Substitutions in an antibody Fv modeled against the FAD assembly factor SdhE

A tryptophan in a surface loop is the most distinctive residue of this site on SdhE, a protein from Pseudomonadota. A phenylalanine lies nearby, and the surrounding helices present both charged and nonpolar side chains. All structures and binding outcomes here are predictions from modeled complexes, not measurements.

Target sequence: MDERRSERARLRWRCRRGTRELDTLLVSFFDRHFLSLPDAEKRLFRQLLELPDPDLHDYLFGWHETTDPAMARLLERIRAL

Starting Fv: VH: EVKLVESEGGLVQPGSSMKFSCTASGFTVNDYHMAWVRQVPGKGLEWVANIHRGSSSTDYLDSLKSRFIISRDNAKNILYLQMSSLKSEDTATYYCARFGYGGDSDYWGQGTTLTVSS VL: DIVMTQSQKFMSTSVGDRVSVTCKASQNVYNLVAWYQQKPGQSPKALIYSAFFRASGVPDRFTGSGSGTDFTLTINNVQSEDLAYFCQQVYKGKLTFGGGTKLEIK

The predicted pose of the binder on its target:
């Protein structure tokens, strides 16, 4: 029980990238939606957080398009807040 | 110190071709999304084209796609705009611009003027 | 292409006024909108990014709001150097501008 709260707090901390635009999208999405995501989408979100900030920006702003439809849907949900 | 300097503009006849260069200093052009934006005197800003950081991927205003080519020389740190089949409506000041992480154009050149007139 | 529409090309105002400049996108661009100021003979200068955030060095009399398709730049305490304002959508690398709004200071 305490390990799940600790893991969630650590994951939330990883959502803070140090820029206002990324922090707003990622932290807001995490706080509002992460717990209710299916396990597959939770895994995709963790994968997204592994990207360097320039790549993460490019996916969220649509400069890069993913070939994975599930990741594309997740990105759209993050942009929508 | 980030700087963007466009090459000298010119007066050309309709149907001519023209190439602008934008020399960048203080940063590596390939590390940023780069764009050309134009402005007819007394009018608004019009995005022309962009080239993606770290790749050959490009986007164009649809109406210009057949006549304009954006490119980059990473060794010289220069952005280019090749314009062909020029029309009088292409008369404008052309700006070179860099995109920051916020997605705004954070650095602009001084602008260079193309005049297309018979 | 996404079309950005600034329906007011000119707005008459006075020094000290509060002015709202509006911008509409032809489709959802989320919060991915920037606002620019341009003085005569100068390159544009960024004011707002991501619909809400002021760029570095921009006074707090400039505020941005909106999401989706409707966006507003609010200028409090209009000053004599406030001239032209442009919105830009920055979603998907097609970086279209609105037509611009020029303030006419009485």
């Amino acid at each position: 029980m305490d390990e799940r709260r600790s893991e969630r707090a650590r994951l939330r901390w990883r959502c803070r990238r140090g820029t206002r635009e990324l922090d707003t999208l990622l932290v807001s999405f995490f706080d509002r939606h992460f717990l209710s995501l299916p396990d597959a989408e939770k895994r995709l979100f963790r994968q997204l957080l592994e990207l360097p900030d320039p790549d993460l920006h490019d996916y969220l702003f649509g400069w890069h398009e993913t070939t994975d439809p599930a990741m594309a849907r997740l990105l759209e949900r993050i942009r929508a807040l | 110190e980030v700087k963007l300097v466009e090459s000298e503009g010119g007066l050309v006849q309709p149907g001519s071709s023209m190439k602008f260069s934008c020399t960048a200093s203080g940063f590596t052009v390939n590390d940023y999304h780069m764009a050309w934006v134009r402005q007819v005197p007394g009018k608004g800003l019009e995005w022309v084209a962009n080239i993606h950081r770290g790749s050959s991927s490009t986007d164009y205003l649809d109406s210009l796609k057949s006549r304009f080519i954006i490119s980059r020389d990473n060794a010289k740190n220069i952005l280019y705009l090749q314009m062909s089949s020029l029309k009088s409506e292409d008369t404008a000041t052309y700006y070179c611009a860099r995109f920051g992480y916020g997605g705004d154009s954070d650095y602009w050149g001084q602008g260079t003027t193309l005049t297309v007139s018979s | 292409d996404i079309v950005m529409t600034q329906s007011q090309k000119f707005m008459s105002t006075s020094v000290g006024d509060r002015v709202s400049v509006t911008c509409k996108a032809s489709q959802n661009v989320y919060n991915l909108v920037a606002w620019y100021q341009q003085k005569p003979g100068q390159s544009p200068k960024a004011l707002i990014y991501s619909a809400f955030f002021r760029a570095s060095g921009v006074p707090d009399r400039f505020t941005g709001s909106g999401s989706g398709t409707d966006f507003t730049l609010t200028i409090n305490n209009v000053q004599s150097e406030d001239l032209a304002y442009f919105c830009q959508q920055v979603y998907k690398g097609k970086l279209t501008f609105g037509g611009g709004t020029k303030l006419e200071i009485k």

Numbering is sequential along each chain and follows no antibody scheme. Binder residues are marked heavy or light, and unmarked residues belong to the target. Initially, heavy H33, heavy N50, heavy H52 and light L95 surround the tryptophan, W63, while light L32, light V90 and light Y91 rest against the phenylalanine, F61. Each step is compared with the reference, the best design up to that point.

1. Relative to the reference, heavy H52->Y (CDR-H2) with light S50->N and light F53->E (both CDR-L2) makes the predicted interaction much weaker. Previously, heavy H52 lies against W63, light F53 covers R20 and T24, and light S50 grazes E21 and F61. The variant has no reliable pose, so its contacts are unknown. Replacing a ring with a carboxylate near the acidic E21 is one plausible cost. The reference is unchanged.

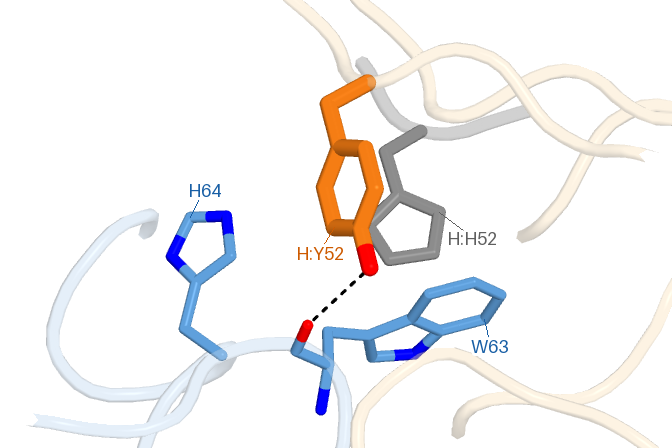
Heavy H52->Y beside target W63 and H64, with the old side chain gray, the new one orange and target residues blue. Here and below, any dashes link polar atoms that lie close in one sampled model; a bond that most other predictions lack is treated as absent in the text.

2. Light R54->N (CDR-L2) with light G93->I (CDR-L3) probably leaves the Fv binding less tightly. Both original residues have only marginal contacts, whereas light N54 forms a backbone hydrogen bond to R20 and light I93 packs against W63. However, light V90 and light Y91 lose F61, as does the backbone of light K92. A branched side chain in place of glycine may reshape CDR-L3 at the expense of this grip. Neither substitution is kept.

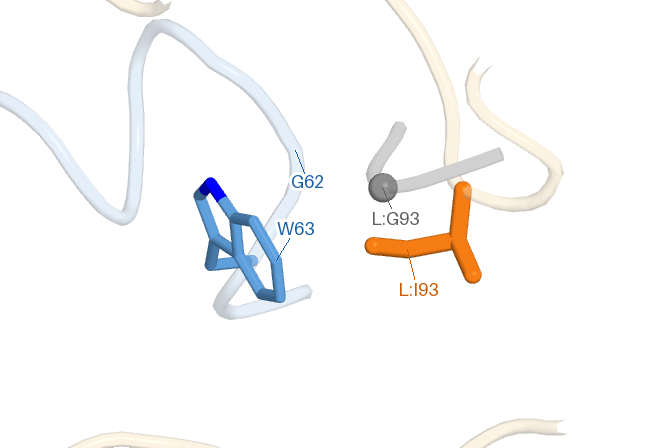
Light G93->I with target G62 and W63.

3. Introduced into the reference, light N31->F (CDR-L1) and light F52->W (CDR-L2) produce a predicted gain in binding. Light N31 only brushes L25, but the phenylalanine settles against both L25 and F61. Light F52 has no stable contact, while the larger tryptophan reaches L81. Both rings plausibly help by shielding nonpolar surface from water, although their contributions cannot be separated. This variant becomes the reference.

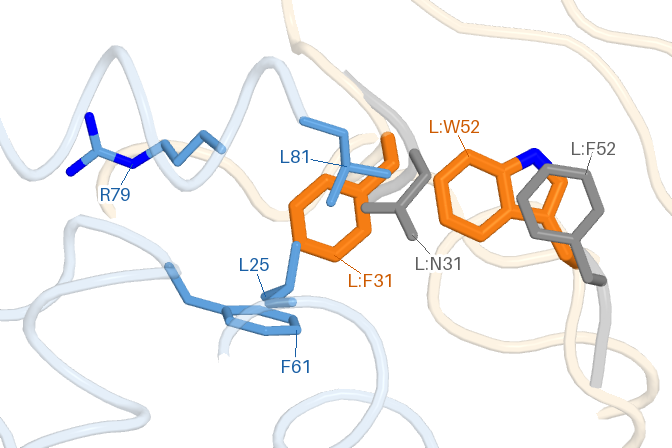
Light N31->F and light F52->W with target L25, F61, R79 and L81.

4. The calculations indicate that light Y30->W (CDR-L1), light S50->N and light Y91->F (CDR-L3) are together about neutral toward complex formation. Light W30 adds E76 to the tyrosine's contacts with R79 and A80. In exchange, light N50 lacks the hydrogen bond that serine now makes to E21, and light F91 largely withdraws from R79. Packing around W63 also changes hands, and the gains and losses appear to cancel. The reference stands.

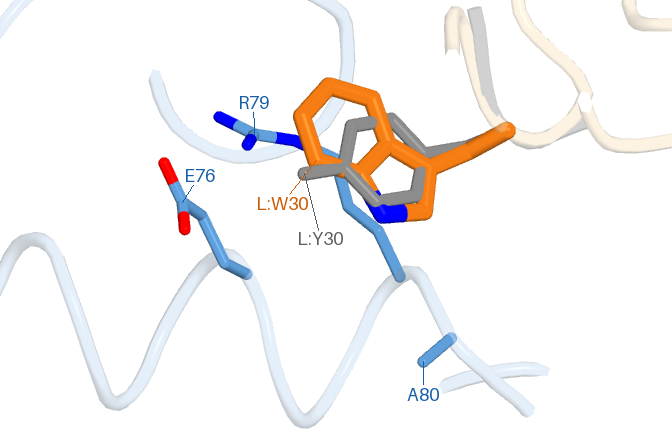
Light Y30->W with target E76, R79 and A80.

5. Combining heavy H33->G (CDR-H1), heavy R53->N (CDR-H2) and light L32->N (CDR-L1) is predicted to hurt binding severely. In the reference, heavy H33 hydrogen-bonds to D58 and packs on W63, heavy R53 contacts P54 and forms salt bridges with D55 and D58, and light L32 touches F61. No dependable pose emerges for the variant. It likely suffers from losing partners for the acidic patch while placing a polar amide beside F61, and it is discarded.

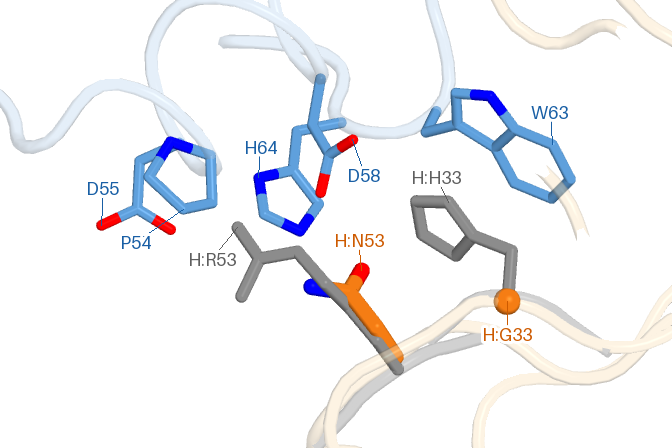
Heavy R53->N and heavy H33->G, overlaid on the reference pose, with target P54, D55, D58, W63 and H64.

6. Relative to the reference, heavy G102->M (CDR-H3), light L32->I and light K92->A (CDR-L3) make the modeled interaction neither appreciably stronger nor weaker. Heavy M102 trades the glycine's backbone hydrogen bond to E21 for packing on T19 and D53. Light I32 retains F61, and light A92 shifts its backbone hydrogen bond from F61 to G62 while touching E65. These look like even exchanges, and none is carried forward.

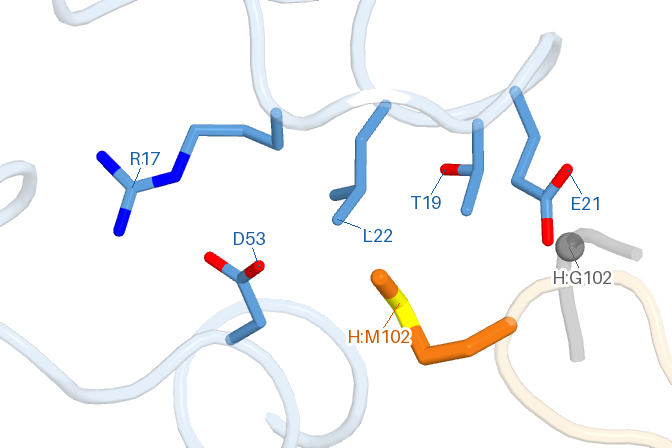
Heavy G102->M with target R17, T19, E21, L22 and D53.

7. Heavy F99->P (CDR-H3), light L32->A and light V90->L (CDR-L3) probably leave the Fv binding more tightly. Heavy position 99 has no stable target contact before or after. Light A32 and light L90 both keep F61, and the latter adds a backbone hydrogen bond to W63. Heavy Y101 leaves P54, hydrogen-bonds to D58 and packs against F61 and W63. The smaller residues may make room for the leucine and this tyrosine to fit around the target's rings. All three substitutions enter the reference.

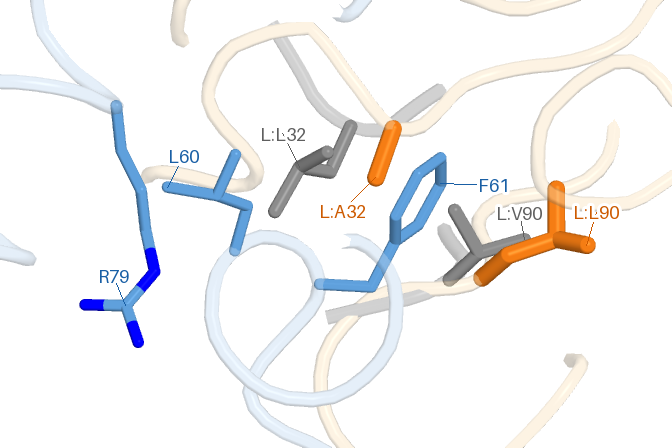
Light V90->L and light L32->A with target L60, F61 and R79.

8. Introduced into the reference, light S50->D and light R54->Q produce a predicted loss in binding. Light D50 preserves the serine's packing on E21 and adds F61, but brings a negative charge close to that glutamate. Light Q54 loses the backbone hydrogen bond that arginine makes to R20 in this reference. Repulsion from E21 is a likely contributor, and the pair is dropped.

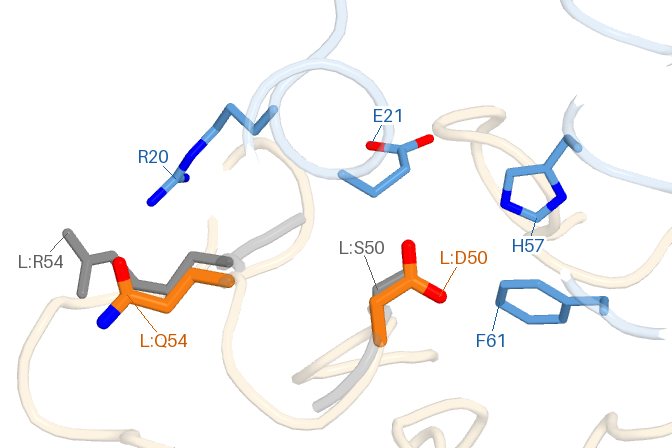
Light S50->D and light R54->Q with target R20, E21, H57 and F61.

9. The calculations indicate that heavy G100->P with heavy D104->N, both in CDR-H3, favors complex formation. Neither position contacts the target steadily before or after, so the contacts do not explain the result. Proline may stiffen the loop that presents heavy Y101, and asparagine removes a negative charge from a binder facing an acidic patch. Both join the reference.

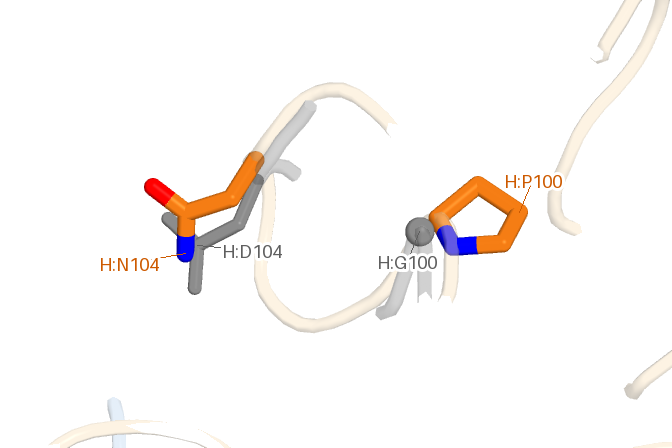
Heavy G100->P and heavy D104->N, with no target residue near enough to be drawn.

10. The combination of light F31->N, light Y91->S and light G93->D is predicted to hurt binding greatly. Light F31 by now spans L25, L60, F61 and R79, whereas asparagine only skims F61. Light S91 hydrogen-bonds to R79 but gives up the tyrosine's packing on F61, G62 and R79. Light D93 loses even the glycine's faint contact with W63, and light L90 also leaves F61. Small polar groups apparently cannot replace aromatic cover here. The reference is retained.

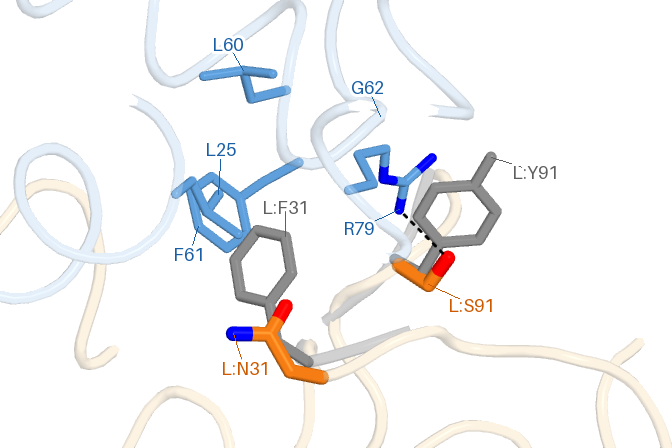
Light Y91->S and light F31->N with target L25, L60, F61, G62 and R79.

11. Relative to the reference, light Y91->Q with light G93->Y makes the predicted interaction far weaker. Light Y93 reaches much more than glycine does, packing on W63 and H64 and hydrogen-bonding to the backbones of G62 and E65. Light Q91, however, abandons F61 and R79, heavy H52 loses W63, and the hydrogen bonds of heavy Y101 rearrange. New contacts at the edge seem not to repay disruption at the center. Neither substitution is adopted.

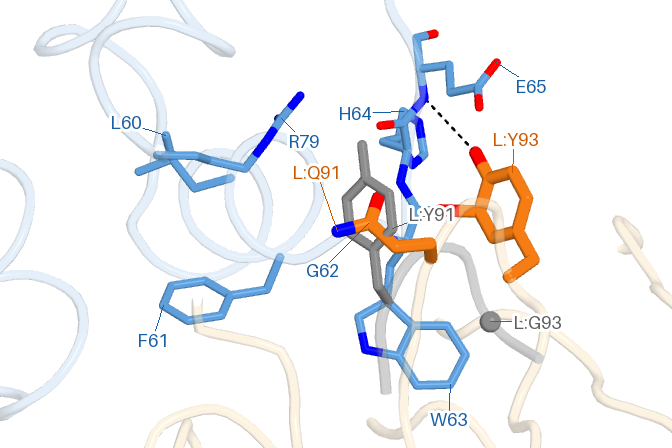
Light G93->Y and light Y91->Q with target F61, G62, W63, H64, E65 and R79.

12. Light Y30->G with light L95->V (CDR-L3) probably leaves the Fv binding much less tightly. Glycine forfeits the tyrosine's hydrogen bond to E76 and nearly all its packing along E76, R79 and A80. Valine, shorter than leucine, no longer reaches W63, and heavy Y101 slips off F61. Side-chain reach seems to matter at one or both positions. The reference stays in place.

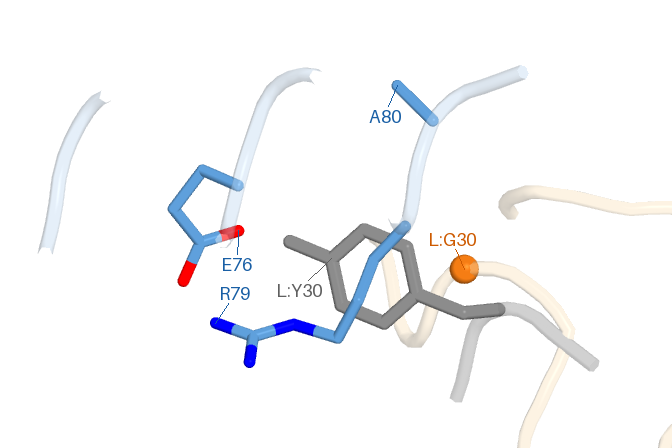
Light Y30->G with target E76, R79 and A80.

13. Introduced into the reference, heavy G54->D (CDR-H2), light F31->N and light L90->I produce a loss in computed binding. Heavy position 54 stays clear of the target, and light I90 reproduces the leucine's contacts with F61 and W63. Light N31 again surrenders the packing around L25, L60, F61 and R79. That is the most evident cause, and new CDR-H3 backbone hydrogen bonds to E21 do not appear to offset it. The variant is set aside.

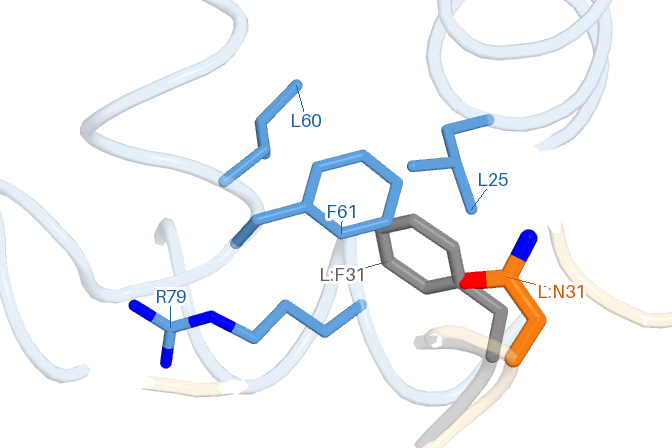
Light F31->N with target L25, L60, F61 and R79.

14. The calculations indicate that heavy R53->K with heavy Y101->W (CDR-H3) disfavors complex formation. Lysine keeps the salt bridge to D58 but loses D55 and P54. Tryptophan still packs on H57, F61 and W63 and hydrogen-bonds to D58, yet lacks the tyrosine's bonds to the H57 and D58 backbones. Charge and aromaticity alone seem insufficient without the original hydrogen-bonding geometry. The reference is unchanged.

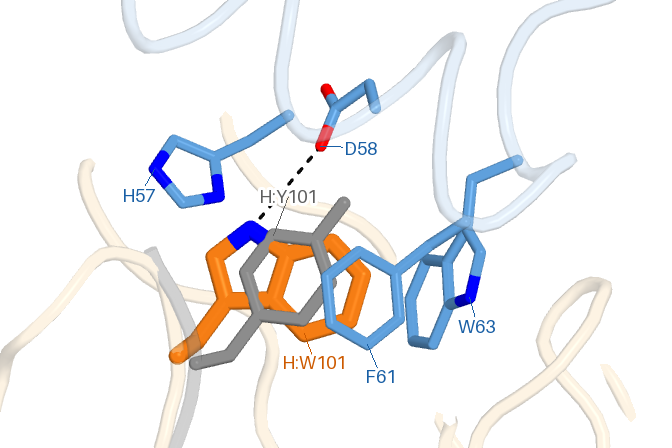
Heavy Y101->W with target H57, D58, F61 and W63.

15. The pairing of heavy H33->Y and light Y30->I is predicted to hurt binding. Heavy Y33 maintains the histidine's contacts with D58 and W63, but heavy N50 and heavy H52 lose W63, perhaps crowded out by the larger ring. Light I30 touches F61 and R79 while giving up A80 and E76, to which it cannot offer a side-chain hydrogen bond. Neither is kept.

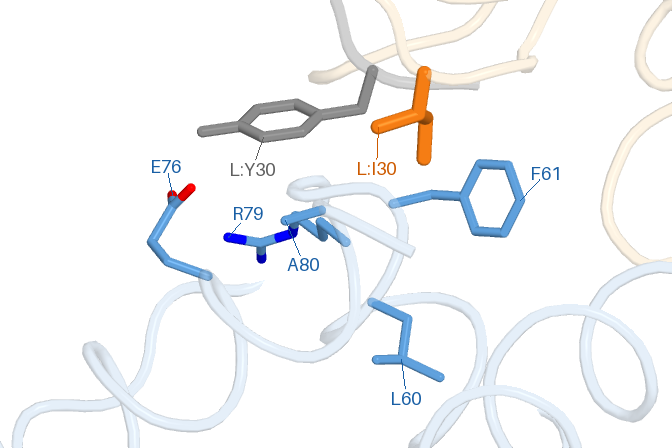
Light Y30->I with target L60, F61, E76, R79 and A80.

The best design is the reference from step 9, which has a confidently modeled interface and is predicted to bind far better than the starting Fv. It carries heavy F99->P, heavy G100->P, heavy D104->N, light N31->F, light L32->A, light F52->W and light V90->L, although light W52 has no steady target contact in the final model.

Final Fv: VH: EVKLVESEGGLVQPGSSMKFSCTASGFTVNDYHMAWVRQVPGKGLEWVANIHRGSSSTDYLDSLKSRFIISRDNAKNILYLQMSSLKSEDTATYYCARPPYGGNSDYWGQGTTLTVSS VL: DIVMTQSQKFMSTSVGDRVSVTCKASQNVYFAVAWYQQKPGQSPKALIYSAWFRASGVPDRFTGSGSGTDFTLTINNVQSEDLAYFCQQLYKGKLTFGGGTKLEIK

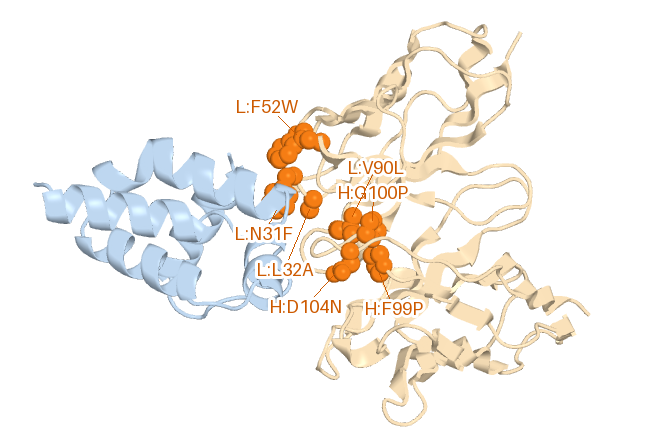
The final complex, with the target pale blue, the binder pale orange and side chains that differ from the start as orange spheres.

Because substitutions were always combined, preferences at single positions remain inferences. The predictions favor enclosing F61 with aromatic rings at light 31, light 91 and heavy 101, alongside alanine at light 32 and leucine at light 90. They favor keeping heavy H33, heavy N50, heavy H52 and light L95 around W63, with prolines preceding heavy Y101. The acidic D55 and D58 are best matched by heavy R53, with further hydrogen bonds to D58 from heavy H33 and heavy Y101. At the edges, a large polar aromatic at light 30 suits E76, R79 and A80, and light F53 covers R20, E21 and T24. The predictions argue against acidic groups near E21, small or polar replacements for the rings around F61, shortening light L95, and replacing light G93.